Substitutions in a nanobody against a fasciclin-like repeat protein

The target is a secreted and surface protein containing fasciclin-like repeats, from Flavobacteriaceae.

Target sequence: MKIKNYVGVAFTAVALFIGQATFAQYDKAEKTIVETAIATEDLSTLVAAVKAADLVDALSSEGPFTVFAPTNTAFEALPEGTVTTLLKPENKSALAGILTYHVVSGDVKAADVLQLIENGNATVETLAGGTLTFWTKDGKAYVQDENENSAEIIMPNVATSNGTVHVINSVLLPKK

Starting nanobody sequence: EVQLVESGGGLVQAGGSLRLSCVASGITSPLIRMAWYRQPPGNERDWVATIFGSVTVYADSVKGRFTVSRDNAKNTLYLQMNSLEPEDTATYYCWDFRSRIWGQGTLVTVSS

Here is the predicted structure of the unmutated complex.
């Protein structure tokens, strides 16, 4: 049952008057991008990377953000030792560059991706300054990095309280 | 409405330093996510650096030489440019990711 009635008493007089309000929650709509990623087993490597780059607070701030979130398998496809090396403290700046390349300011849903493609301007700018390019084939959507490598968007439109997550099957890399 | 005004550009010899400022007006919240870009003569705009919360990221070409900072009390974003090279010659723009507004730019010329 929806449980709007567990209201904090900063509203005691109001709660007694109406007796409502908290609860009815879409679990993902209550959680930030970071909290949603933490709750998702297949994004645990991404969470470790975000923490190592000191990006938790930034990605928890007021949105909207759109995050293209690589799975653990996507990270495993990188050359052996890459993730371990990037997680070292001395590589924090390089790691932050890669992670911010996966972040777009604004709310870009799958429908917006399709609209961008249809309008002939399928490119968005990332927080790391580089761009991502979208394309579709056979009912699937892809995001291409500046090295012309593409990741499939395997789970689009994961809603969060401060933005949208699209789960992807490859790590996106900015141009060297 | 948001407006961004860059200043601090000028002519400098290679190896020199400049500090650019970007004053934001019409902003009702802290400067949380902003960037510096530059446009070399006859070329497209290139990303230089982003500040995102407490984290700064830099293009490889400027890393170690340029530093972004901000003063939220003055609504001002700074770019400290050291060890300038002729390849740094460009019009420098600030960008606000939230409002999607460009500044008008400030020209930096580095002579050899």
């Amino acid at each position: 049952m929806k449980i709007k009635n567990y209201v904090g008493v900063a509203f005691t007089a109001v709660a007694l008057f109406i007796g409502q309000a908290t609860f009815a929650q879409y679990d993902k709509a209550e959680k930030t991008i970071v909290e949603t990623a933490i709750a998702t087993e297949d994004l645990s490597t991404l969470v470790a990377a975000v923490k190592a780059a000191d990006l938790v607070d930034a990605l928890s701030s007021e949105g909207p953000f759109t995050v293209f979130a690589p799975t653990n398998t996507a990270f495993e496809a990188l050359p052996e030792g890459t993730v371990t090396t990037l997680l070292k403290p001395e590589n924090k700046s390089a790691l932050a560059g890669i992670l911010t390349y996966h972040v777009v300011s604004g709310d870009v849903k799958a429908a917006d991706v399709l609209q961008l493609i249809e309008n002939g301007n399928a490119t968005v700018e990332t927080l790391a300054g580089g761009t991502l390019t979208f394309w579709t084939k056979d009912g699937k959507a892809y995001v291409q990095d500046e090295n012309e490598n593409s990741a499939e968007i395997i789970m689009p439109n994961v809603a969060t309280s401060n933005g949208t997550v699209h789960v992807i099957n490859s790590v996106l890399l900015p141009k060297k | 409405e948001v407006q961004l005004v860059e200043s601090g550009g000028g002519l400098v010899q290679a190896g020199g330093s400049l500090r650019l400022s970007c004053v934001a007006s019409g902003i009702t919240s802290p400067l949380i996510r902003m960037a510096w870009y530059r446009q070399p003569p006859g070329n497209e705009r290139d990303w230089v650096a982003t500040i995102f919360g407490s984290v700064t990221v830099y293009a490889d070409s400027v890393k170690g030489r340029f530093t972004v900072s901000r003063d939220n009390a003055k609504n001002t974003l700074y770019l400290q440019m050291n060890s300038l090279e002729p390849e740094d010659t460009a019009t420098y723009y600030c960008w606000d990711f939230r409002s999607r507004i460009w500044g008008q730019g400030t020209l930096v010329t580095v002579s050899s």

All the complexes are computed models, and the binding outcomes drawn from them are predictions, not measurements.

The first variant puts isoleucine in place of Thr50 and leucine in place of Phe52, both in the binder's CDR2 (numbering is sequential along each chain). Thr50 lies against target Leu127 and hydrogen bonds to its backbone, while Phe52 sits among target Leu55, Ala58, Leu59, Phe65 and Leu127. The variant ranks far worse than the starting design. It has no reliable pose to inspect, but isoleucine cannot make threonine's side-chain hydrogen bond and leucine is smaller than the ring, so either could contribute.

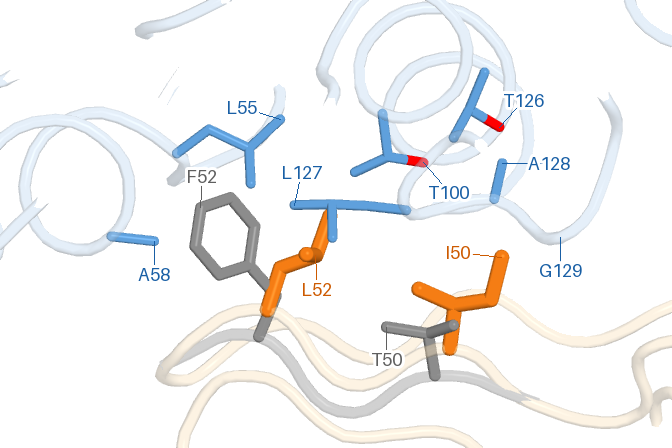
Isoleucine in place of Thr50 and leucine in place of Phe52, overlaid on the earlier pose, with old side chains gray, new ones orange and target residues, including Leu55 and Leu127, blue. The close-ups each come from a single predicted structure, whose polar contacts are dashed; the text counts only contacts that most of the models share.

Again from the starting design, methionine goes in place of Val57, a CDR2 residue resting on Ala96 and Gly97 of a target helix. This is a far poorer predicted binder, and its placement is uncertain. Alanine and glycine let a partner come close to the helix backbone, which probably suits a short side chain better than a long, flexible one.

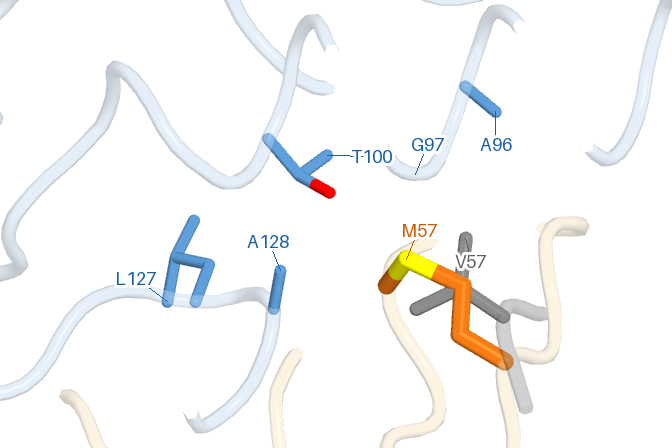
Methionine in place of Val57, near target Ala96, Gly97 and Thr100.

Next, leucine in place of Phe52 is tried alone, changing the binder's contact with the hydrophobic patch around target Leu55, Phe65 and Leu127. It ranks far worse than the starting design and finds no convincing pose. Being hydrophobic is evidently not enough here, and the patch may need the reach and flat face of a ring.

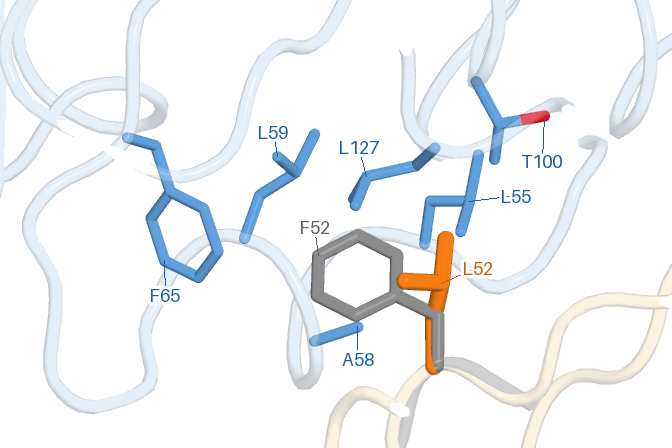
Leucine in place of Phe52, overlaid on the earlier pose among target Leu55, Leu59, Phe65 and Leu127.

In the binder's CDR3, phenylalanine goes in place of Arg98, which forms a salt bridge with Glu62 in a target loop. The variant ranks better and becomes the best design so far. The ring now lies against Glu62. An exposed salt bridge often gains little over the same charges in water, so covering the nonpolar part of the glutamate may be a fair exchange.

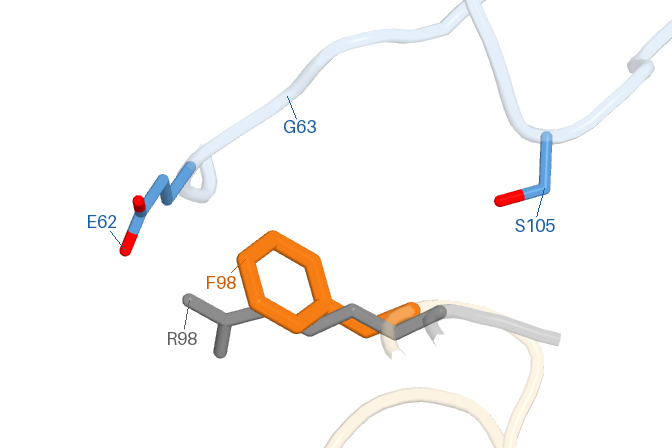
Phenylalanine in place of Arg98, with target Glu62, Gly63 and Ser105.

With Phe98 carried forward, the binder again receives leucine in place of Phe52, whose ring still occupies the same hydrophobic patch. The result is a far poorer predicted binder than the best design so far, with no dependable pose. The change in CDR3 does not seem to relieve the need for this ring.

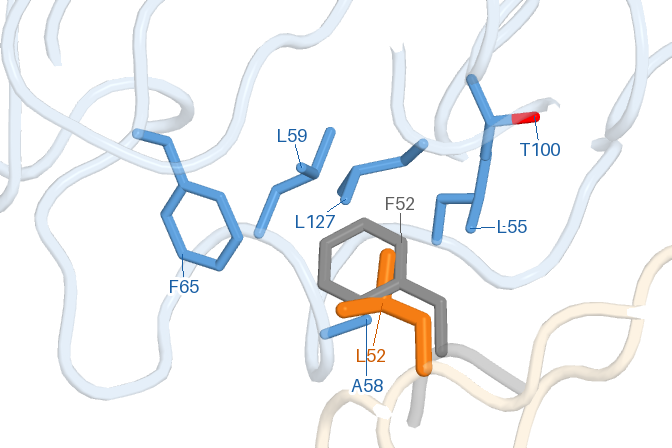
Leucine in place of Phe52, surrounded by target Leu55, Ala58, Leu59, Phe65 and Leu127.

One position along CDR2, proline goes in place of Gly53, which only grazes target Ala58. This ranks far worse, and the binder cannot be placed with confidence. So slight a contact hardly explains the loss. More likely, proline restricts the backbone and distorts the turn that presents the neighboring Phe52.

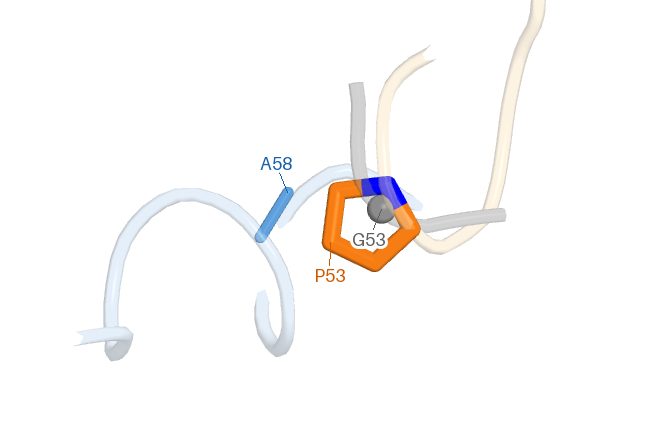
Proline in place of Gly53, overlaid on the earlier pose beside target Ala58.

In CDR1, lysine goes in place of Arg33, which at this stage hydrogen bonds to the backbone of target Glu62 and leans on target Phe65. The variant is a far poorer predicted binder, without a trustworthy pose. Keeping the positive charge is therefore insufficient. Lysine may bring a charge into the interface without the reach or geometry to satisfy it as arginine does.

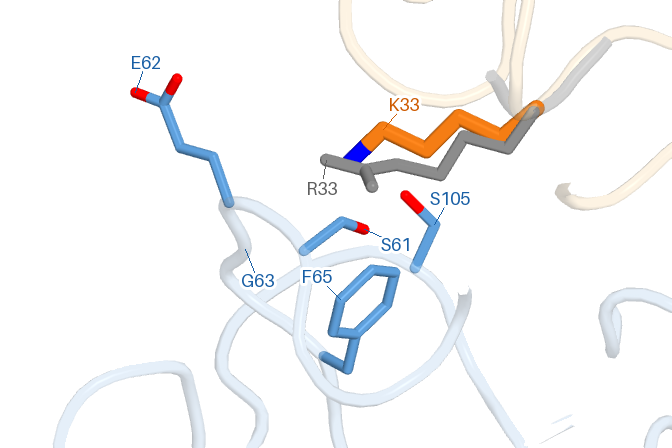
Lysine in place of Arg33, with target Glu62, Phe65 and Ser105.

The next variant pairs alanine in place of Phe52 with tyrosine in place of Val55. In the binder's CDR2, Phe52 fills the hydrophobic patch and Val55 touches target Asp54 and Leu55 at its edge. The pair ranks far worse and leaves the pose unresolved. Removing the ring is a plausible cause, given the leucine results, so the tyrosine cannot be judged separately.

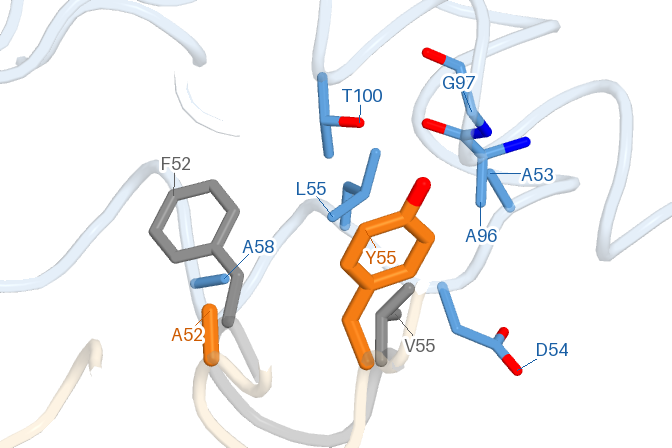
Alanine in place of Phe52 and tyrosine in place of Val55, overlaid on the earlier pose near target Asp54, Leu55 and Ala58.

Tyrosine in place of Phe52 adds a hydroxyl to the binder ring that meets target Leu55, Ala58, Leu59, Phe65 and Leu127. This too ranks far worse, with no reliable placement. Aromaticity alone does not satisfy the site, presumably because the hydroxyl lacks room or a hydrogen-bonding partner among these nonpolar side chains.

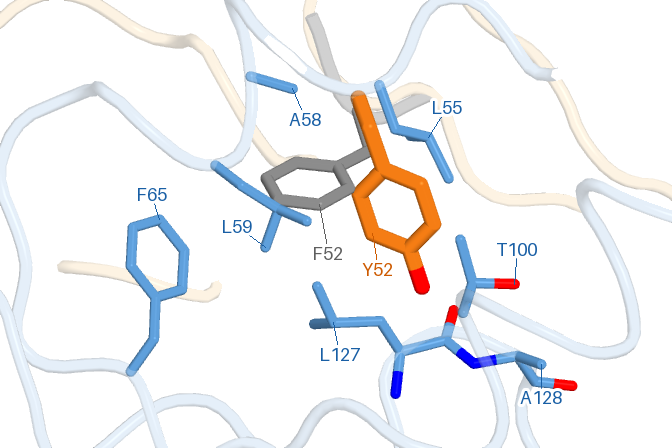
Tyrosine in place of Phe52, overlaid on the earlier pose among target Leu55, Leu59, Phe65 and Leu127.

Histidine in place of Thr50 is then combined with leucine in place of Phe52, altering both the binder's hydrogen bond to the backbone of target Leu127 and its contact with the adjoining patch. A far poorer predicted binder results, again without a credible pose. The leucine is damaging enough alone that this says little about histidine.

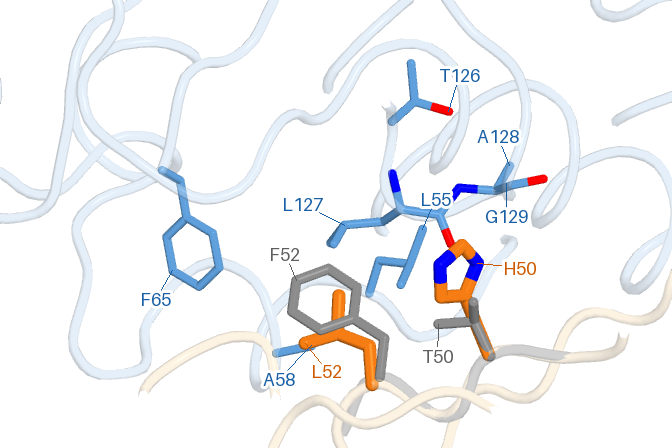
Histidine in place of Thr50 and leucine in place of Phe52, overlaid on the earlier pose near target Phe65, Leu127 and Ala128.

Still on the Phe98 design, CDR1 receives tyrosine in place of Ser29 and alanine in place of Arg33. Ser29 has no consistent contact with the target, whereas Arg33 engages the Glu62 backbone and Phe65. The variant ranks better, and both substitutions enter the best design so far. Tyr29 makes no lasting contact either, but Ala33 touches target Leu127. Binder Phe98 shifts from target Glu62 onto Gly63, Pro64 and Phe65, and binder Phe97 stops packing against target Ser105. Alanine may free space near the target loop without leaving a charge to satisfy, as lysine would. Neither substitution is tested alone, however, so the gain belongs to the pair.

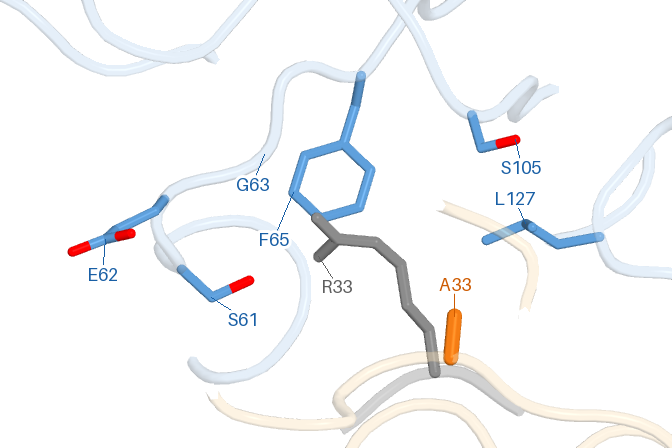
Alanine in place of Arg33, with target Glu62, Phe65, Ser105 and Leu127.

On this new background, serine goes in place of Phe52, which still spans the patch from target Leu55 to Leu127. The variant ranks far worse and has no well-defined pose. A small polar side chain would probably leave that greasy surface unfilled.

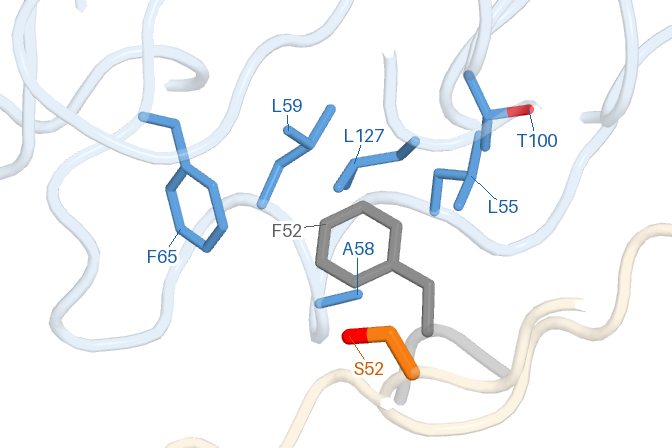
Serine in place of Phe52, overlaid on the earlier pose among target Leu55, Leu59, Phe65 and Leu127.

Arginine in place of Phe98 returns the original CDR3 residue to a position now touching target Gly63, Pro64, Phe65 and Ser105. This is a better predicted binder and becomes the best design so far. Arg98 recovers the salt bridge with target Glu62 and adds a hydrogen bond to the Gly63 backbone. Binder Ile32 gains contact with target Phe65, and binder Phe97 packs against target Ser105 again, although binder Arg100 loses a hydrogen bond to that serine. The preference at position 98 has thus reversed since CDR1 changed. Perhaps, with Arg33 gone, Arg98 can engage the target loop without another arginine crowding it.

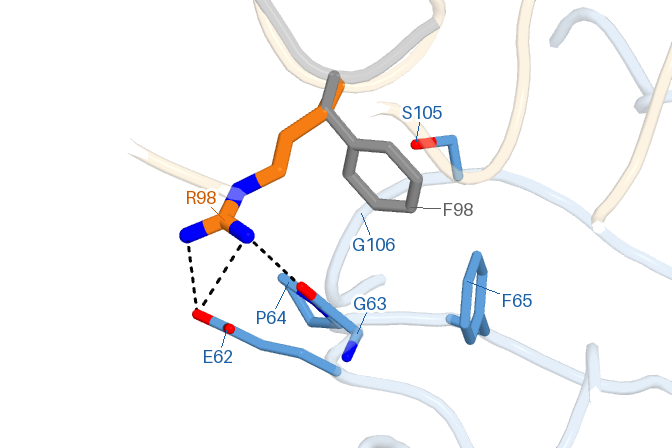
Arginine in place of Phe98, beside target Glu62, Gly63, Pro64 and Phe65.

With Arg98 retained, isoleucine goes in place of Phe52, whose target partners remain Leu55, Ala58, Leu59, Phe65 and Leu127. It ranks far worse. Ile52 keeps Ala58, Phe65 and Leu127 but misses the helical Leu55 and Leu59, and binder Ile32 comes away from target Phe65. The branched side chain appears too short to span the patch.

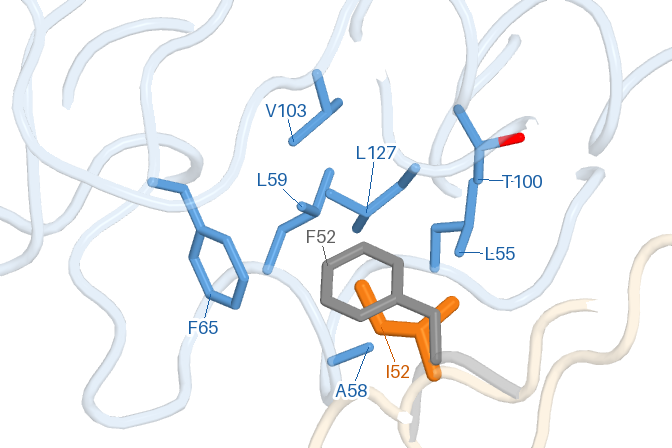
Isoleucine in place of Phe52, with target Leu55, Ala58, Leu59, Phe65 and Leu127.

Valine in place of Phe52 puts another branched side chain where the binder's ring meets that patch. The variant is a poorer predicted binder than the best design so far. Val52 reaches only target Leu127, while binder Ile32 and Ala33 lose target Phe65 and Leu127, respectively. Incomplete filling is again the likely cause, though the contacts do not explain why valine costs less than isoleucine.

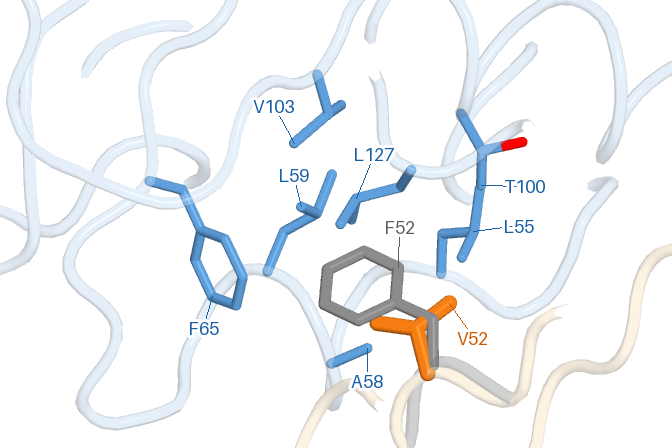
Valine in place of Phe52, with target Leu55, Leu59, Phe65 and Leu127.

In CDR3, glutamine goes in place of Phe97, which lies against target Ser105 and Leu127 and hydrogen bonds to Ser105 through its own backbone. This ranks worse. Gln97 touches target Gly63, Phe65 and Ser105 and hydrogen bonds to Ser105 and the Pro64 backbone, but neither it nor binder Ala33 now reaches Leu127. Elsewhere, binder Ile32 trades target Phe65 for Ala58, binder Val55 trades target Asp54 for Ala96, and binder Tyr37 meets target Glu125. The new polar contacts apparently do not repay the lost packing around Leu127.

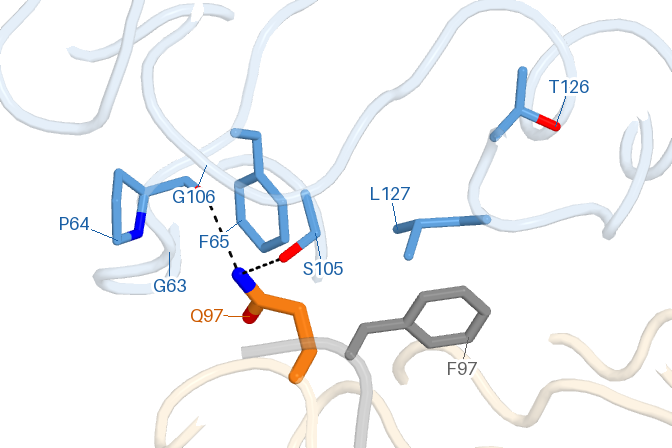
Glutamine in place of Phe97, with target Pro64, Phe65, Ser105 and Leu127.

The best design overall is the one with Arg98 restored. It differs from the start only by tyrosine in place of Ser29 and alanine in place of Arg33, yet it ranks far better, and its interface is confidently predicted.

Final nanobody sequence: EVQLVESGGGLVQAGGSLRLSCVASGITYPLIAMAWYRQPPGNERDWVATIFGSVTVYADSVKGRFTVSRDNAKNTLYLQMNSLEPEDTATYYCWDFRSRIWGQGTLVTVSS

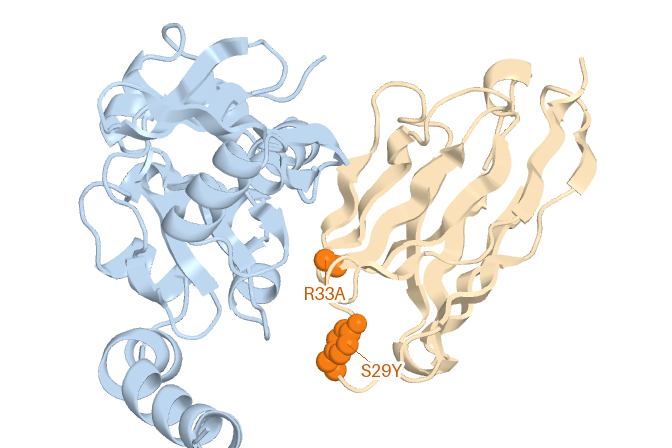
The whole final complex, with the target pale blue, the binder pale orange and the changed side chains, Tyr29 and Ala33, as orange spheres.

Against this target, the predictions favor above all a binder that covers the hydrophobic patch of Leu55, Ala58, Leu59, Phe65 and Leu127 with phenylalanine at position 52. Every replacement tried there, whether aliphatic, polar or aromatic, ranks worse. Target Leu127 is further enclosed by binder Phe97, Ala33 and Thr50, with the threonine also bonding to its backbone. Around this center, binder Val55 lies on target Asp54 and Leu55, binder Val57 on Ala96 and Gly97, binder Ile32 on Ser61 and Phe65, and framework Trp47 on Ala128 and Gly129, though of these only Val57 is tested alone.

At the target's Glu62 loop, the predictions favor arginine at binder position 98 once Ala33 and Tyr29 are present, and phenylalanine there with the original CDR1, so these positions are best chosen together. In the binder, they argue against lysine at 33, proline at 53, methionine at 57 and glutamine at 97, even though the glutamine offers new hydrogen bonds.